Fitting a nanobody to a bacterial Ig-like domain

A protein surface of strands and loops poses a mixed chemical problem: a binder must cover nonpolar side chains while finding partners for any charges and backbone groups it shuts away from water. The target here is an Ig-like domain-containing protein from Actinomycetes, and the binder is a nanobody of 115 residues. All structures and outcomes below are computed, and none rests on a binding measurement.

Target sequence: MRTASADLLSVRTITADGSDVYLRVTSSPVDLEIRWFRDGDLRVAGSPVLFPAGDRSRRRIGSNFRAGTTFYLGVVGSEQDWCGVVDWNVYS

Starting nanobody: QVQLVESGGGLVQAGGSLRLSCAASGFTVITQHMYWYRQAPGKEREWVAAISKGGGRTEYADSVKGRFTISRDNAKNTVYLQMNSLKPEDTAVYYCYVFYGYEYWGQGTQVTVSA

This is the structural model for those sequences.
Amino acid sequence: MRTASADLLSVRTITADGSDVYLRVTSSPVDLEIRWFRDGDLRVAGSPVLFPAGDRSRRRIGSNFRAGTTFYLGVVGSEQDWCGVVDWNVYS
Amino acid sequence: QVQLVESGGGLVQAGGSLRLSCAASGFTVITQHMYWYRQAPGKEREWVAAISKGGGRTEYADSVKGRFTISRDNAKNTVYLQMNSLKPEDTAVYYCYVFYGYEYWGQGTQVTVSA
């Protein structure tokens, strides 16, 4: 498992075949919808996952990744002030 | 601050051509995938074309393949959509789009193709 601050511009690599990605929002004044994008693909992304304002629960945003997949995070809609933590290479 | 500004729309007869421009600021277009979408009145916004970061790959919706070309001018930080053999069904507001942590849309430029 790898853990980092949820920086939206970082590209991350799956090294654990069949693993998942989780996100926890640590601070946000608004609800967020957050998803993953495959870095090497123009149109492949996960479905958005809702993170209600004030809810610090860890939620799965992607599952069953192939080793070697590179991905980055994104927020649906306009810029928002928020912080979070992403865990990847996670087995459920 | 990320900003996209489209221009080059207008009225054109069927069979004609237009070139749309998308001037970007707040990021460098070569570092991001860039997209064109369009929205006709009463319809959902639909994807039209994409150019990969680094510029090595372009993709097109089936309805525009062979007629539209997406390109980039890195010195001007601008993305283009060359539209040839225009049809009335190409009538829409055309939007430039980038995903750069968040979604950013331009204001759109109207393209109207008369029979």

Numbering is sequential along each chain, with no antibody scheme applied. Changes are always to the binder, and each step builds on the current lead, the best design so far. The first lead is the starting nanobody, which has no reliably modelled position on the target.

Step 1 changes F to Y at position 99 and G to E at position 101, both in the CDR3 loop. As a result, predicted affinity is lost. Both changes add polarity, but neither design docks convincingly, so contacts cannot explain the loss.

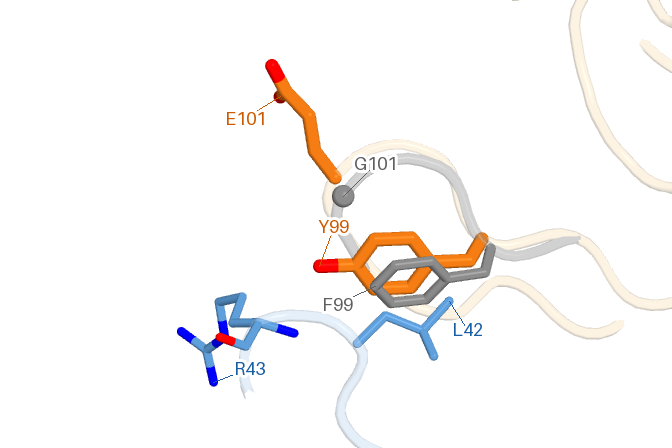
Changes at 99 and 101 near target L42 and R43, old binder overlaid on the new pose, with old side chains gray, new ones orange and target residues blue. Dashes in these pictures mark polar contacts in a single prediction; the text goes by what most predictions agree on, which may be fewer bonds.

Step 2 changes E to H at position 103, also in CDR3. Next to the current lead, this variant is predicted to bind worse. A negative charge is gone, but the placement remains too uncertain to say what it did.

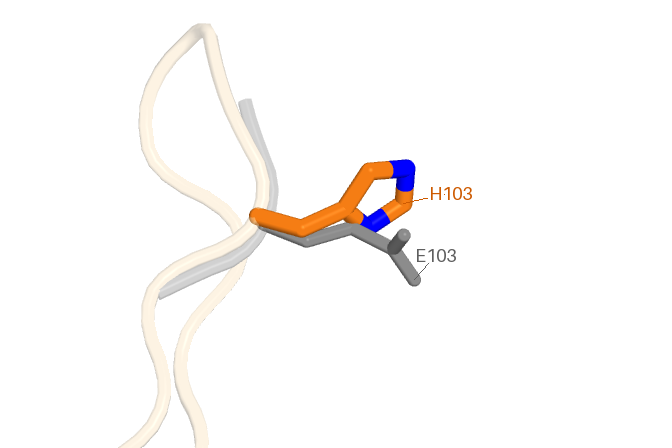
E to H at position 103, old binder overlaid on the new pose, with no target residue near enough to draw.

Step 3 changes F to L at position 99. With the current lead as the baseline, this raises predicted affinity, and the variant becomes the lead. A defined complex emerges, with L99 resting against target F37 and Y72. Leucine may fit beside these strand residues more easily than a rigid ring does.

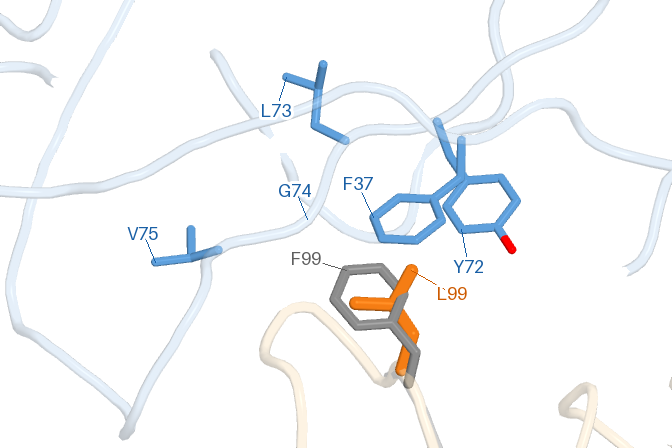
F to L at position 99, with target F37, Y72 and L73 to V75.

Step 4 changes E to N at position 103 and Y to M at position 104. Given this pair, expected binding is greatly diminished. In the lead, E103 forms a salt bridge with target R35, and Y104 touches and hydrogen-bonds to target E79. The replacements lack the charge and the hydroxyl, and no dependable pose survives. Either loss could be responsible.

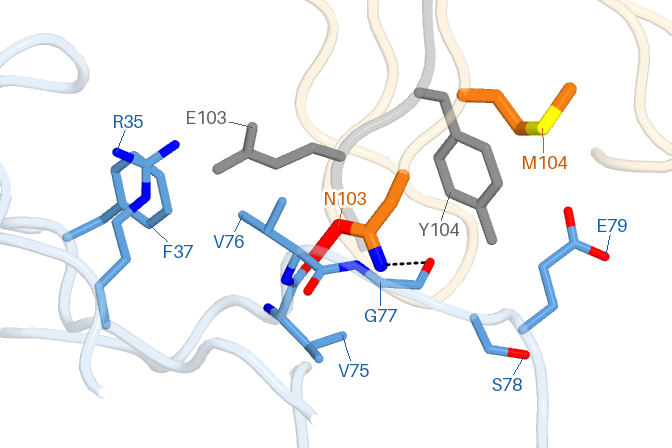
Changes at 103 and 104, with target R35, F37 and V75 to E79.

Step 5 changes Y to W at position 102 in CDR3. As a result, modelled affinity drops. Y102 lies against target L8, V75 and S78 to Q80, and hydrogen-bonds to W82 and the Q80 backbone. Tryptophan touches more of this loop but makes neither bond, suggesting that extra surface cannot replace well-placed polar contacts.

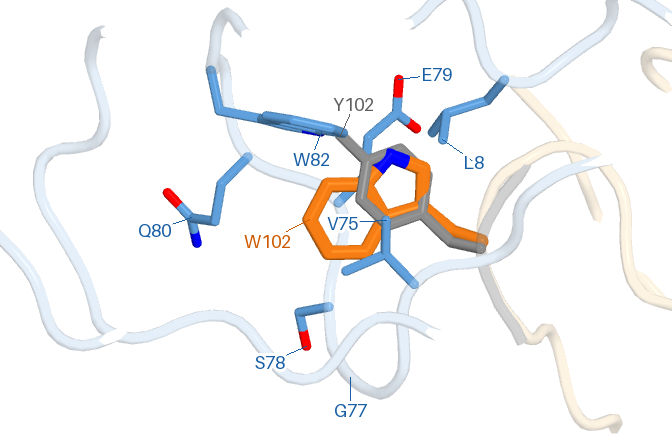
Y to W at position 102, with target L8, V75, G77 to Q80 and W82.

Step 6 changes S to M at position 52 in CDR2, and E to Y at position 103. Next to the current lead, the variant is predicted to bind far worse, and its placement becomes uncertain. Methionine adds bulk where serine touches target L42, while tyrosine cannot form the salt bridge to R35. Their effects cannot be separated.

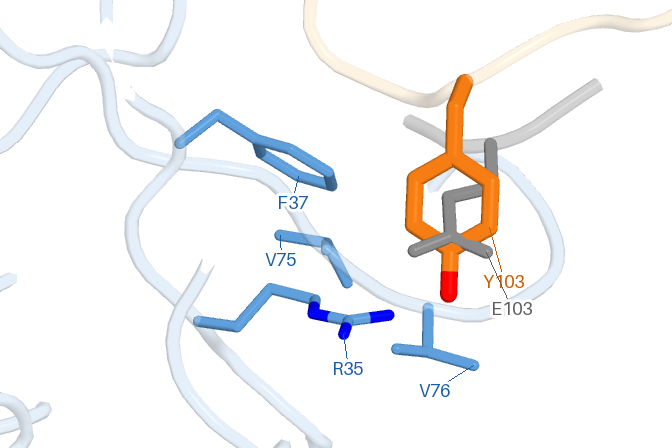
E to Y at position 103, with target R35, F37, V75 and V76.

Step 7 changes G to L at position 101 and Y to K at position 102. Against the lead's baseline, this sharply lowers predicted affinity and leaves no reliable pose. G101 pairs backbone to backbone with target V75, a close approach that a side chain might obstruct. Lysine also gives up the ring and hydroxyl of Y102.

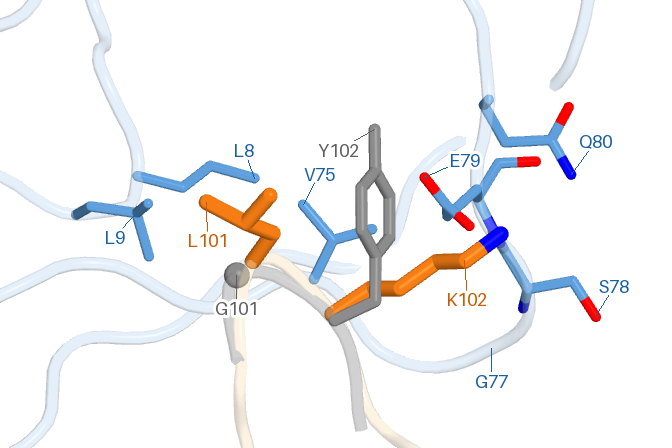
Changes at 101 and 102, overlaid on the earlier pose, with target L8, L9, V75 and G77 to Q80.

Step 8 changes S to D at position 52 and L to G at position 99. Given these changes, the model expects much weaker binding, with no settled complex. Aspartate puts a charge beside the nonpolar target L42, and glycine removes the side chain that meets F37 and Y72. Both are plausible costs.

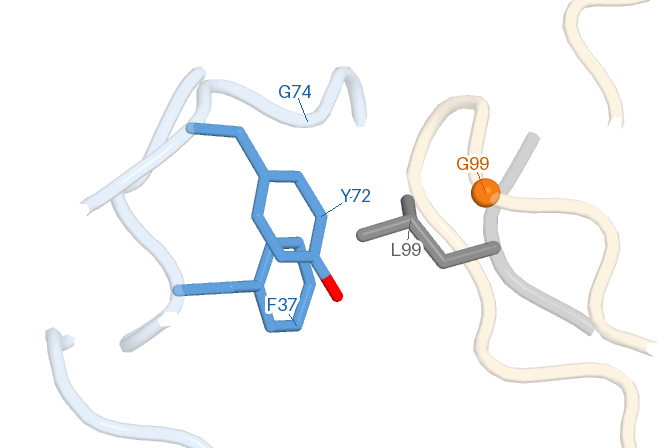
L to G at position 99, with target F37, Y72 and G74.

Step 9 changes Y to N at position 100 in CDR3. As a result, predicted affinity is essentially neither gained nor lost, and the lead stays. Tyrosine touches target L9, whereas asparagine makes no lasting contact, so this interaction appears to contribute little.

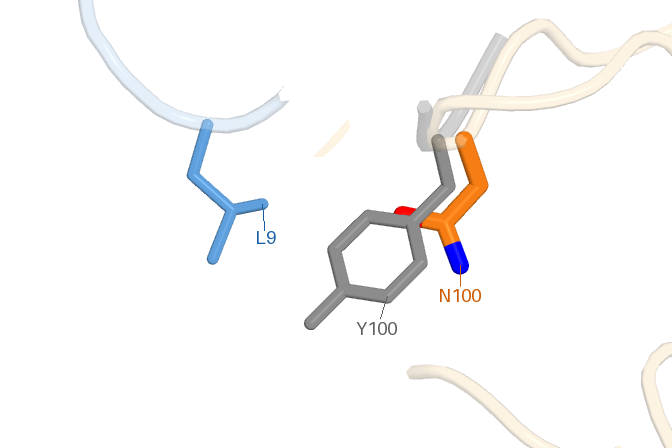
Y to N at position 100, with target L9.

Step 10 changes Y to M at position 102 and Y to R at position 104. Next to the current lead, the variant is expected to bind far worse and cannot be placed reliably. Arginine might seem a natural partner for target E79, but any such benefit fails to offset losing both tyrosines and their hydrogen bonds.

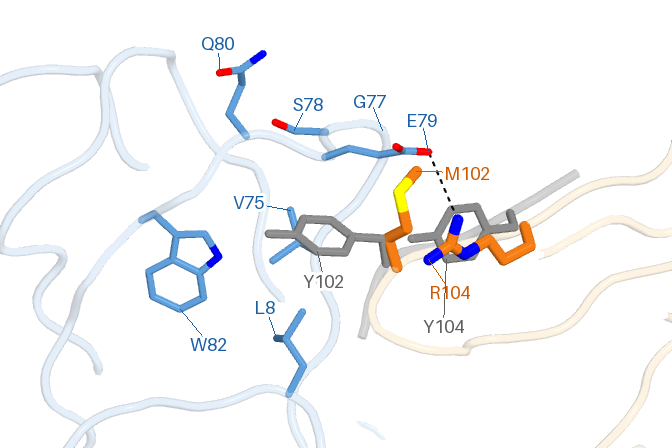
Changes at 102 and 104, with target L8, V75, G77 to Q80 and W82.

Step 11 changes Y to N at position 102 and E to D at position 103. With the current lead as the baseline, computed affinity falls steeply and the pose becomes uncertain. Both side chains remain polar but are shorter, so they may no longer reach their partners, target Q80 and W82 for one and R35 for the other.

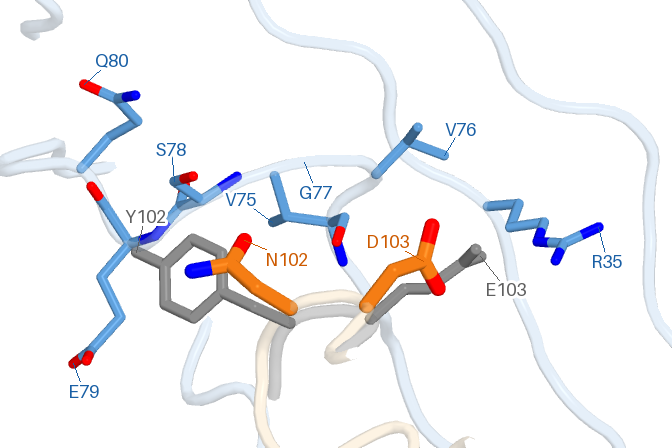
Changes at 102 and 103, overlaid on the earlier pose, with target R35 and V75 to Q80.

Step 12 changes Q to R at position 32 in CDR1, and L to N at position 99. Given this pair, expected binding is greatly improved, and both changes enter the lead. N99 keeps the contacts with target F37 and Y72 and adds a hydrogen bond to the L73 backbone. R32 only grazes L9 and Y72, where glutamine had no steady partner. The new bond is the likelier explanation, although neither change is tested alone.

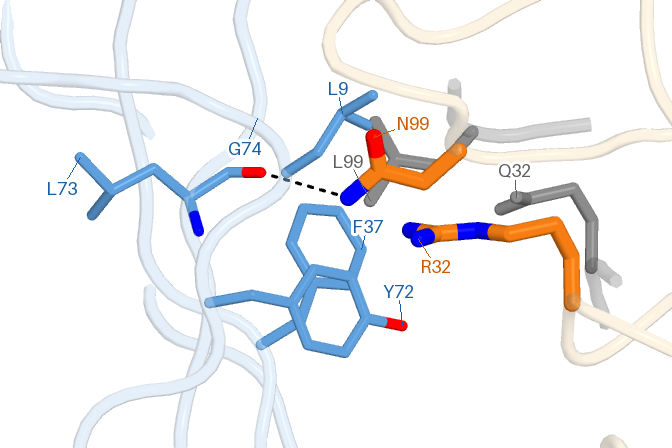
Changes at 32 and 99, with target L9, F37 and Y72 to G74.

Step 13 changes S to G at position 52. As a result, predicted affinity stays about level, and serine is kept. Contact with target L42 thins at this position, but binder R57 now leans on that leucine, perhaps compensating.

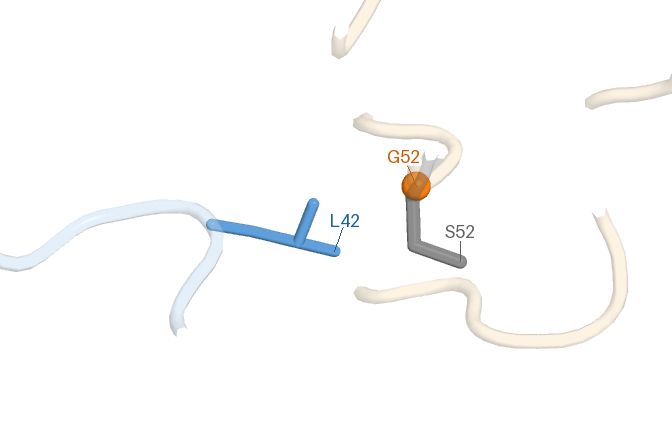
S to G at position 52, with target L42.

Step 14 changes H to N at position 33 in CDR1, and E to D at position 103. Next to the current lead, the variant is predicted to bind worse. Residue 33 still touches target L42, while its hydrogen bond moves from the D39 backbone to that of D41. D103 keeps the R35 salt bridge, but loses F37 and bonds to G77 instead of V75. Binder Y35 also loses its packing against L42, among other shifts. Charge alone evidently does not preserve the arrangement.

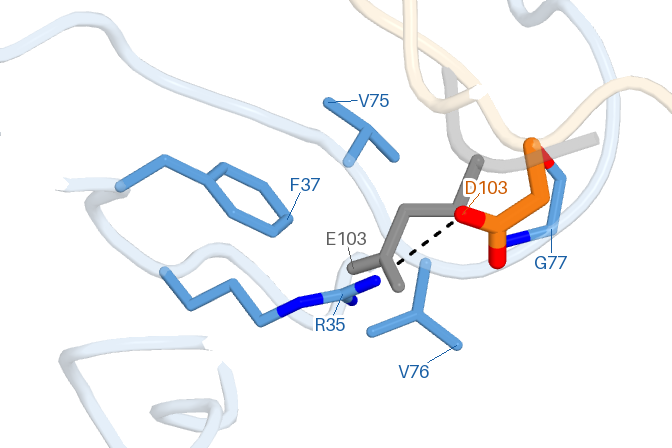
E to D at position 103, with target R35, F37 and V75 to G77.

Step 15 changes Y to N at position 102, alone. Against the lead's baseline, this greatly lowers predicted affinity. Asparagine touches only target V75 and E79 and loses both hydrogen bonds, although binder Y97 gains contact with F37. Taken with the tryptophan result, this suggests that the site needs tyrosine's combination of ring and hydroxyl.

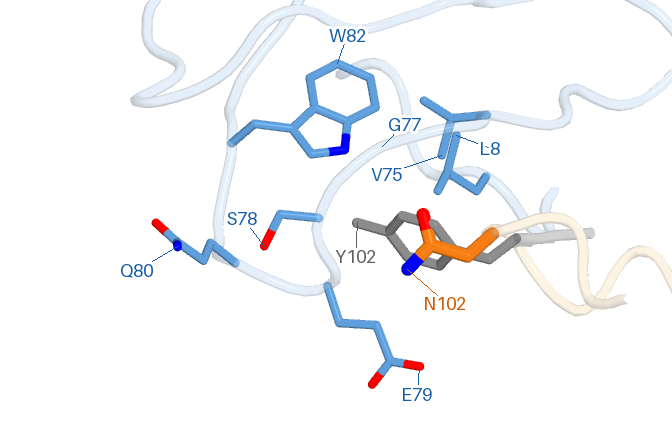
Y to N at position 102, with target L8, V75, G77 to Q80 and W82.

Step 16 changes N to Y at position 99 and E to Y at position 103. Given both, expected binding is severely diminished, with no trustworthy pose. Bulky rings replace the amide that bonds to target L73 and the carboxylate that pairs with R35, so either change could account for it.

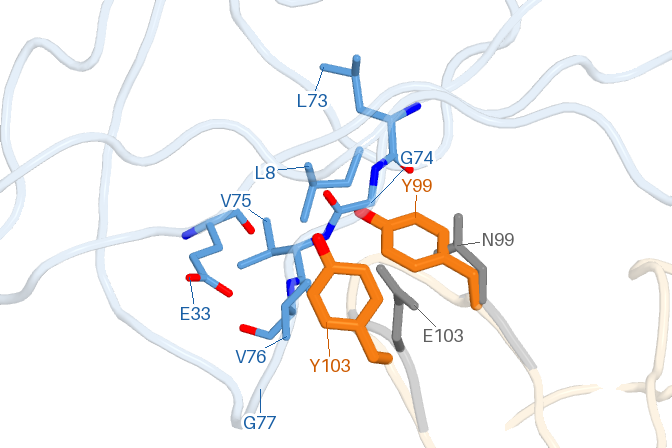
Changes at 99 and 103, overlaid on the earlier pose, with target L8, E33 and L73 to G77.

Step 17 changes H to N at position 33 and G to D at position 55 in CDR2. As a result, predicted affinity is gained, and this variant becomes the lead. The contacts do not explain why. N33 still touches target L42, position 55 has no steady partner before or after, and hydrogen bonds from binder positions 33 and 57 to the backbone of target D39 and G40 disappear. The result does hint that D103, rather than N33, was the liability in step 14.

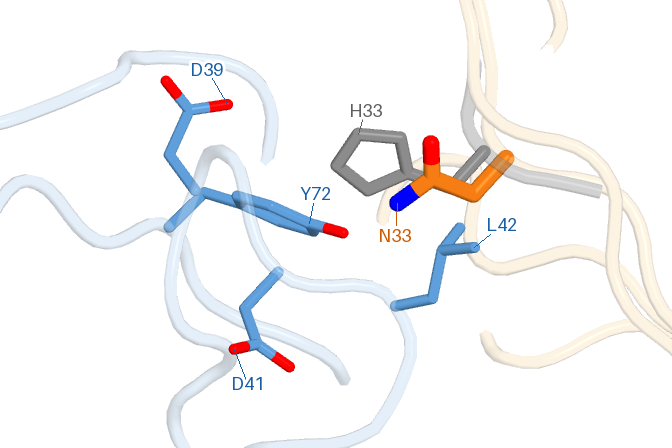
H to N at position 33, with target D39, D41, L42 and Y72.

This lead is the best design overall, carrying R32, N33, D55 and N99. It is predicted to bind far better than the start, through a confidently modelled interface.

Final nanobody: QVQLVESGGGLVQAGGSLRLSCAASGFTVITRNMYWYRQAPGKEREWVAAISKGDGRTEYADSVKGRFTISRDNAKNTVYLQMNSLKPEDTAVYYCYVNYGYEYWGQGTQVTVSA

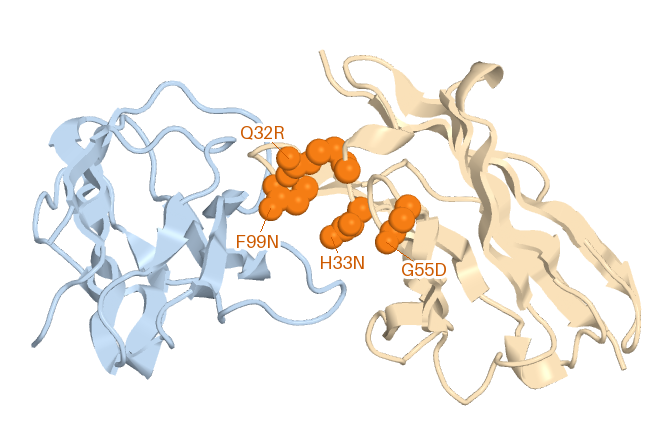
The final complex, target pale blue and binder pale orange, with side chains that differ from the start as orange spheres.

The predictions favor a CDR3 that lies along the target's strand and adjoining loop. Position 99 suits a compact side chain against target F37 and Y72, with asparagine also reaching the L73 backbone. G101 and E103 pair with the backbone of V75, and glutamate supplies the charge for R35 while touching F37. The clearest preference is for tyrosine at 102, bonded to Q80 and W82. Y104 engages E79, although its replacements, like those of G101, come only in pairs.

A second patch gathers binder N33, Y35, A50, S52 and E59 around target L42, flanked by binder W47 against R43 and a salt bridge from binder K53 to D39. Position 52 tolerates glycine, and position 100 tolerates asparagine. The predictions argue against replacing Y102, against shortening or neutralizing E103, and against an aromatic ring at 99. More tentatively, they discourage glycine at 99, a side chain at 101, and bulk or charge at 52.